# A nanobody against a LAGLIDADG homing endonuclease

Target sequence: MILGFLFKKMPLRKQVSYLQKKGIMLGTRLKGGRTIYIYMLRNLFVEVYFKDDNTNETPEKLNILRGLHTLNEYLEKEFKTTF

Starting nanobody (VHH) sequence: EVQLVESGGGVVQPGGSLRLSCAASGFPFNSPMLYWYRQAAGIERELIASIDLYGDSIYVDSVKGRFTISRDNSENTMYLQMNSLRAEDTGLYYCARLEVRPGPSGRNPRITDLYWGQGTLVTVSS

The target is a LAGLIDADG homing endonuclease from Cytophagales, possibly a single domain of it. All structures and effects on binding here are computed, not measured. Numbering is sequential along each chain, without an antibody scheme.

The site has three parts. The binder's CDR2 meets a target loop carrying Arg42 and Asn43. CDR3 follows the target from Gln20 into the strand at Ile24 and Met25. The binder's framework covers a largely hydrophobic target surface of Leu68, Leu71, Leu75 and Phe83.

Each variant is built on and compared with the reference, the best design so far, which is initially the starting nanobody.

## CDR2 and the middle of CDR3

The first variant changes serine 57 to threonine and isoleucine 58 to glutamate in CDR2, and aspartate 113 to phenylalanine in CDR3. It is computed to be strongly unfavorable. Binder Ile58 rests against target Asn43 and Leu68, while the other two positions only graze the target. No reliable pose emerges, but a charge beside the leucine is a plausible cost.

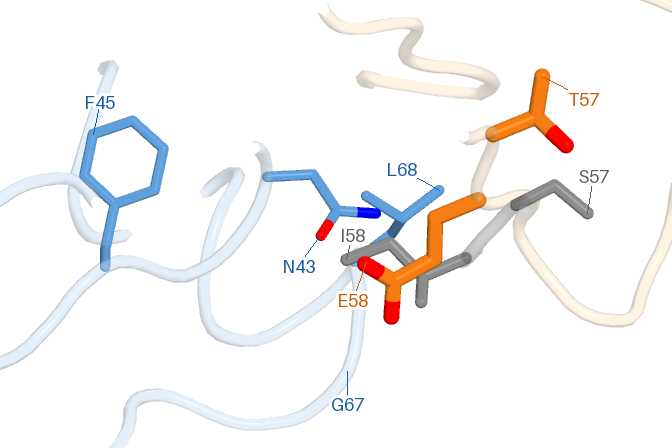
Isoleucine 58 to glutamate and serine 57 to threonine, with old side chains gray, new ones orange, and target Asn43, Phe45, Gly67 and Leu68 blue. Throughout, dashed lines are the polar contacts of just the one model drawn; the text goes by what most predictions agree on, which may be fewer bonds.

Combining isoleucine 58 to glutamate with isoleucine 111 to valine and threonine 112 to valine is also computed to be highly unfavorable. Besides altering position 58, this shortens the CDR3 side chain at 111 that lies against target Ile24 and Phe79. Either could weaken hydrophobic packing, and the uncertain pose cannot distinguish them.

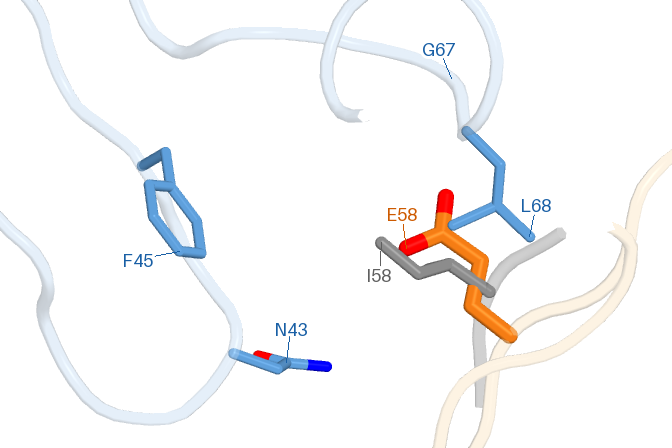
Isoleucine 58 to glutamate beside target Asn43, Phe45 and Leu68.

Serine 50 to tyrosine, arginine 107 to phenylalanine and aspartate 113 to tyrosine together give a very unfavorable computed result. In the reference, binder Ser50 hydrogen-bonds to target Asn43, and binder Arg107 to target Asn56. Large rings may disrupt these polar pairings, although there is no dependable structure to confirm it.

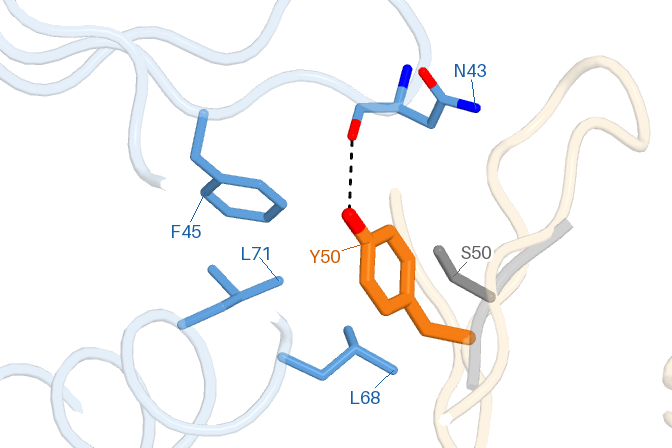
Serine 50 to tyrosine near target Asn43, Phe45, Leu68 and Leu71.

A variant with asparagine 30 to arginine, arginine 101 to proline and asparagine 108 to arginine is computed to be strongly unfavorable. Of the original residues, only Asn108 in CDR3 makes steady contact, hydrogen-bonding to the target's Gln20 backbone and Tyr39. The variant cannot be placed reliably. Arginine might crowd that spot, or proline might reshape CDR3.

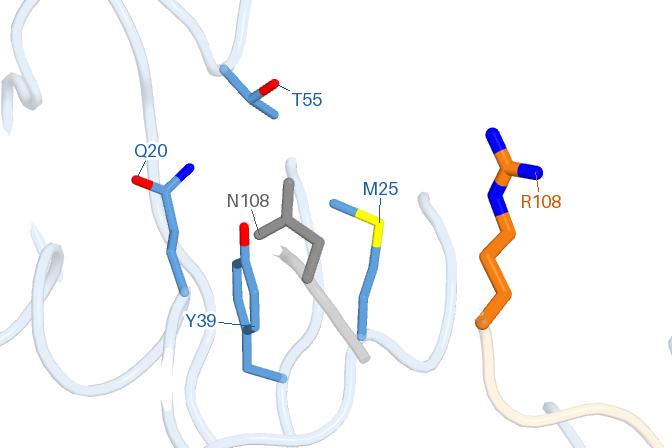
Asparagine 108 to arginine, overlaid on the reference pose near target Gln20, Met25 and Tyr39.

Aspartate 52 to tryptophan, alone, is computed to be highly unfavorable. Asp52 in CDR2 forms a salt bridge with target Arg42, and with tryptophan no convincing pose remains. This replacement alone accounts for the loss, probably through the missing charge, the added bulk or both.

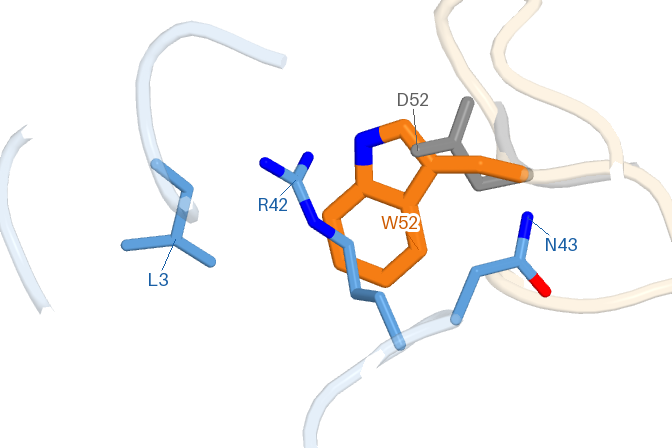
Aspartate 52 to tryptophan, overlaid on the reference pose near target Leu3, Arg42 and Asn43.

For aspartate 52 to tyrosine, tyrosine 54 to histidine and leucine 98 to phenylalanine, the computed effect is again very unfavorable. Binder Asp52 and Tyr54 both lie against target Arg42, while Leu98 in CDR3 makes only slight contact. The new contacts are uncertain, but removing the same salt bridge could be explanation enough.

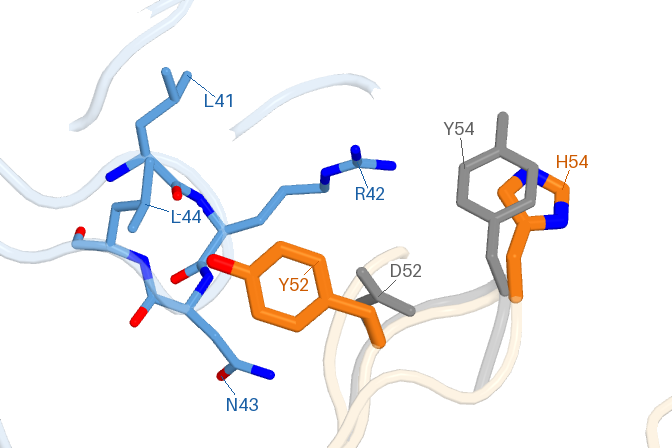
Aspartate 52 to tyrosine and tyrosine 54 to histidine, overlaid on the reference pose near target Arg42 and Asn43.

Isoleucine 58 to glutamate, now with glycine 106 to valine and asparagine 108 to valine, is computed to be strongly unfavorable. Valine cannot reproduce the side-chain hydrogen bond from binder Asn108 to target Tyr39, and losing glycine may stiffen CDR3. Every variant with Glu58 lacks a reliable pose, which makes it suspect, though none isolates it.

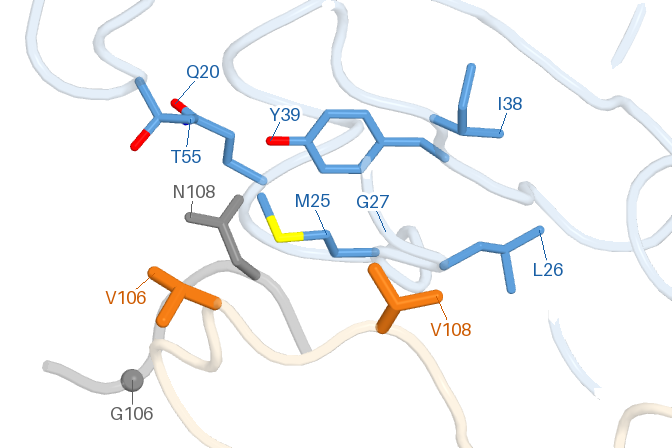
Asparagine 108 to valine and glycine 106 to valine, overlaid on the reference pose near target Gln20, Met25 and Tyr39.

## CDR3 and the target strand around Met25

Tyrosine 54 to tryptophan, proline 109 to arginine and arginine 110 to tyrosine are together computed to be favorable. Binder Trp54 leans on target Arg42, as tyrosine does. Where binder Pro109 sits against target Lys21 and Gly23, arginine lies along target Lys22 and hydrogen-bonds to its backbone, keeping the main-chain bond to target Met25. Binder Tyr110 settles against that methionine, which Arg110 only brushes, and packing against target Gln20 passes from binder Asn108 to Arg107.

A closer fit along this stretch may explain the gain, but the individual contributions are not separated. All three replacements carry forward as the new reference.

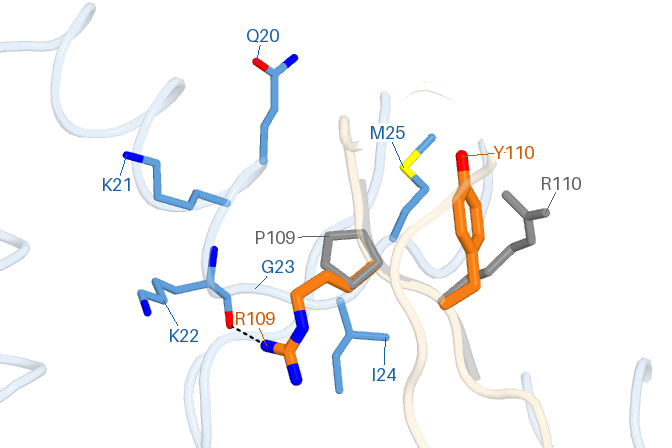
Proline 109 to arginine and arginine 110 to tyrosine along target Gln20 through Met25.

Leucine 98 to proline is computed to be unfavorable. This position at the base of CDR3 gives up a faint contact with target Met40, and binder Ile58 loses its packing against target Gly67. Such small changes explain little, and proline may instead distort the backbone supporting the loop.

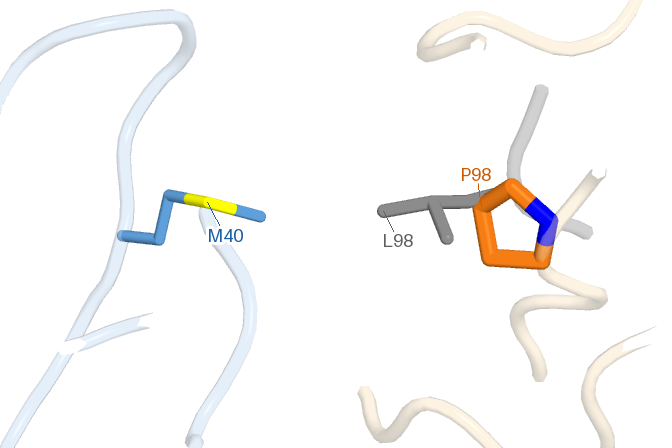
Leucine 98 to proline beside target Met40.

Changing tryptophan 54 to glutamate, isoleucine 111 to asparagine and aspartate 113 to phenylalanine has a highly unfavorable computed effect. In the reference, binder Ile111 nestles among target Ile24, Tyr74 and Phe79. A polar amide seems poorly suited to that hydrophobic patch, though without a trustworthy pose the cause stays open.

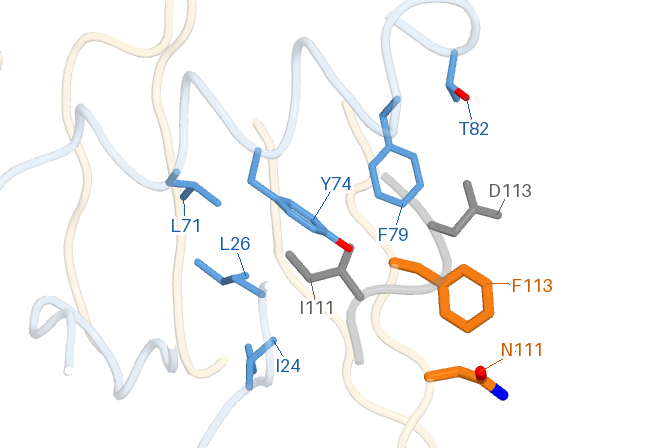
Isoleucine 111 to asparagine and aspartate 113 to phenylalanine, overlaid on the reference pose near target Ile24, Tyr74 and Phe79.

The combination of tyrosine 35 to arginine, isoleucine 58 to methionine and arginine 109 to tyrosine is computed to be strongly unfavorable. It puts a charge where Tyr35 in CDR1 meets target Leu71, makes the side chain against target Leu68 more flexible, and removes the arginine bonded to target Lys22. Any of these could contribute, and the pose is unresolved.

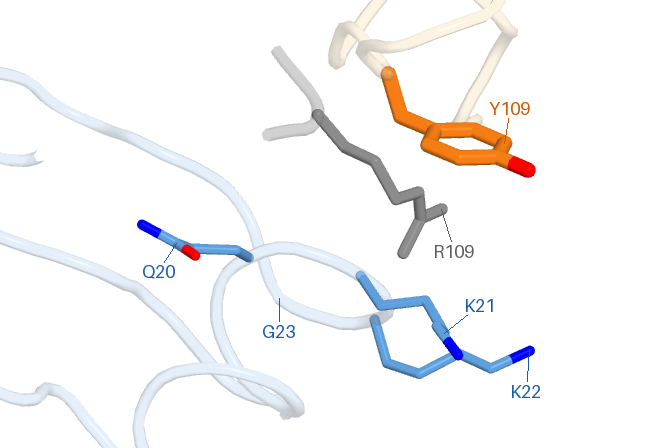
Arginine 109 to tyrosine, overlaid on the reference pose near target Gln20 through Gly23.

Asparagine 108 to proline, arginine 109 to proline and tyrosine 110 to arginine are jointly computed to be very unfavorable. Two of these restore starting residues, removing the side chains that engage target Lys22 and Met25. Proline at 108 also lacks an amide hydrogen, which could cost the backbone bond to target Gln20. No reliable pose is available to check this.

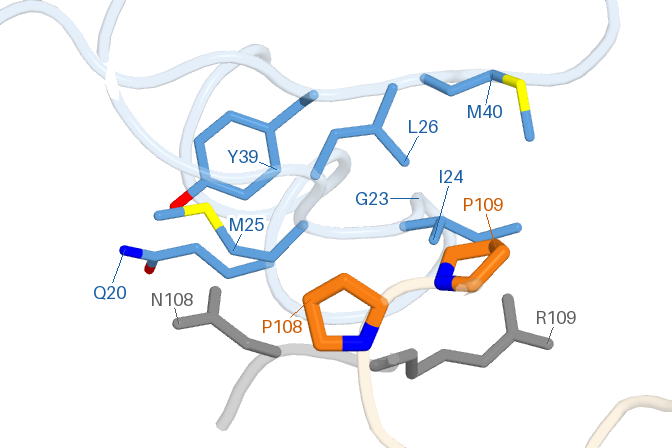
Arginine 109 to proline and asparagine 108 to proline, overlaid on the reference pose near target Gln20, Met25 and Tyr39.

With methionine 33 to glutamine, tyrosine 110 to valine and isoleucine 111 to tryptophan, the computed outcome is strongly unfavorable. In CDR1, Gln33 trades methionine's packing against target Arg42 for a bond to its backbone and contact with target Met40. Binder Val110 hardly reaches target Met25. Binder Trp111 keeps target Phe79 but exchanges Ile24 and Tyr74 for Leu26 and Leu75, adding hydrogen bonds to the strand's backbone.

Farther away, binder Leu47 and Asp56 lose hydrogen bonds to target Asn72 and Asn43, respectively, although Asp56 gains a salt bridge to target Arg42. The new contacts apparently do not make up for the disturbed fit.

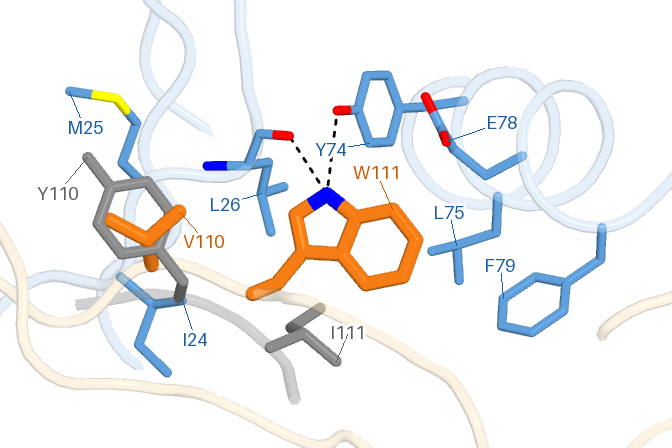
Isoleucine 111 to tryptophan and tyrosine 110 to valine among target Ile24, Met25, Leu26, Tyr74 and Phe79.

By itself, arginine 109 to proline is computed to be highly unfavorable. It removes the side chain that lies along and hydrogen-bonds to target Lys22, and the pose becomes unreliable. Arg109 therefore matters in this reference. Since the starting design accommodates proline, even bonding to target Met25, its cost may depend on the accompanying binder residues Tyr110 and Trp54.

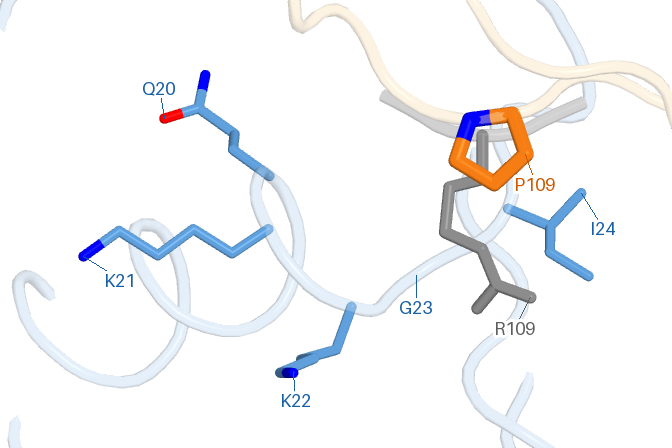
Arginine 109 to proline beside target Gln20 through Ile24.

## Around target Arg42 and Phe79

Tryptophan 54 to glutamate, on its own, is computed to be favorable. Tryptophan simply rests on target Arg42, whereas glutamate forms a salt bridge with it, touches target Ile2 and hydrogen-bonds to that residue's backbone. A second carboxylate beside binder Asp52 appears to suit this positive patch. The earlier loss involving Glu54 thus probably stems from its companion replacements. This variant becomes the reference.

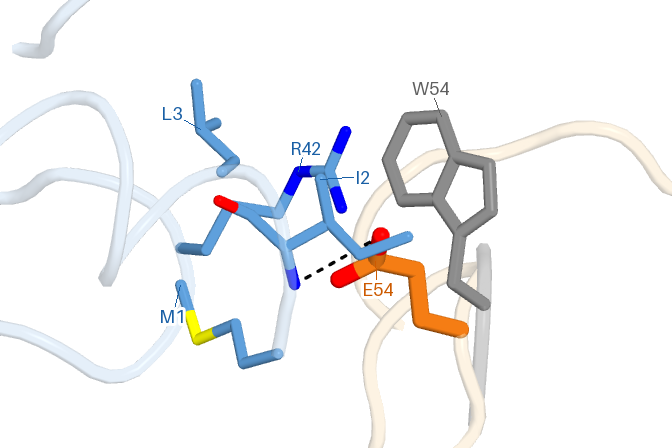
Tryptophan 54 to glutamate near target Met1, Ile2, Leu3 and Arg42.

Isoleucine 111 to leucine is computed to be strongly unfavorable. Leucine keeps target Phe79 but leaves Ile24 and Tyr74 for Thr81, and the binder shifts. Its Tyr35 moves from target Leu71 to Leu75, and its Arg45 comes off target Phe83. Because the two isomers differ only in branching, shape seems to matter here beyond hydrophobicity.

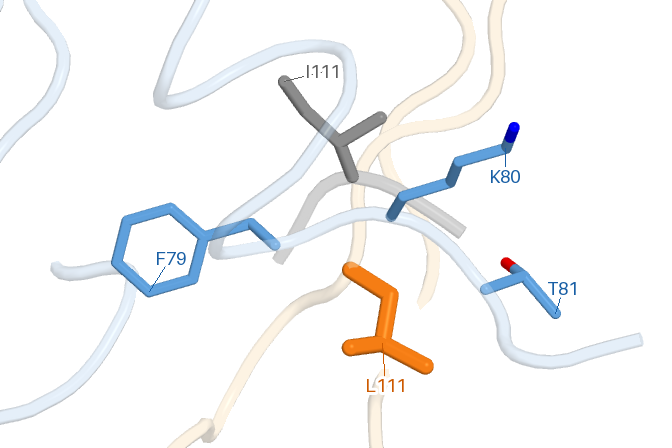
Isoleucine 111 to leucine, with the reference overlaid on the variant's pose near target Phe79, Lys80 and Thr81.

## The whole interface

The best design carries tyrosine 54 to glutamate, proline 109 to arginine and arginine 110 to tyrosine. It is computed to be far more favorable than the start, with a confidently predicted interface.

Final sequence: EVQLVESGGGVVQPGGSLRLSCAASGFPFNSPMLYWYRQAAGIERELIASIDLEGDSIYVDSVKGRFTISRDNSENTMYLQMNSLRAEDTGLYYCARLEVRPGPSGRNRYITDLYWGQGTLVTVSS

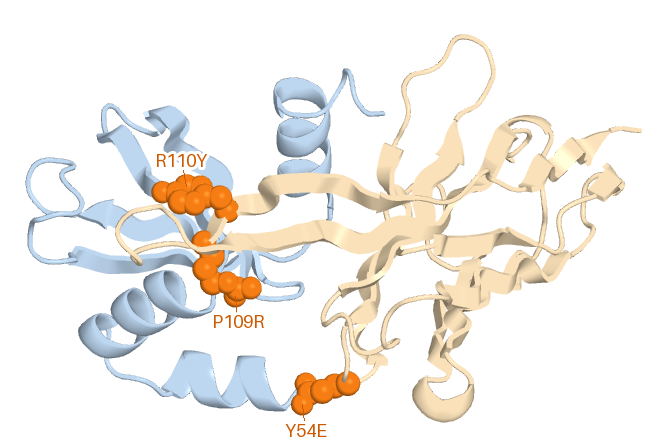
The final complex, with the target pale blue, the binder pale orange and side chains that differ from the start as orange spheres.

In CDR2, the predictions favor acidic side chains at 52 and 54 around target Arg42. In CDR3, they favor arginine at 109 to engage target Lys22, and isoleucine at 111 among target Ile24, Tyr74 and Phe79.

Support is less direct for binder residues changed only in combination: aromatic Tyr110 on target Met25, small polar Ser50 and Asn108 by target Asn43 and Gln20, and Ile58 and Tyr35 on target Leu68 and Leu71. The framework's Tyr37, Leu47 and Trp116 also cover hydrophobic surface, but are untested.

The predictions argue against a bulky ring at 52, proline at 98 or 109, and probably a negative charge at 58. Position 111 calls for particular care, since even leucine there is computed to be strongly unfavorable.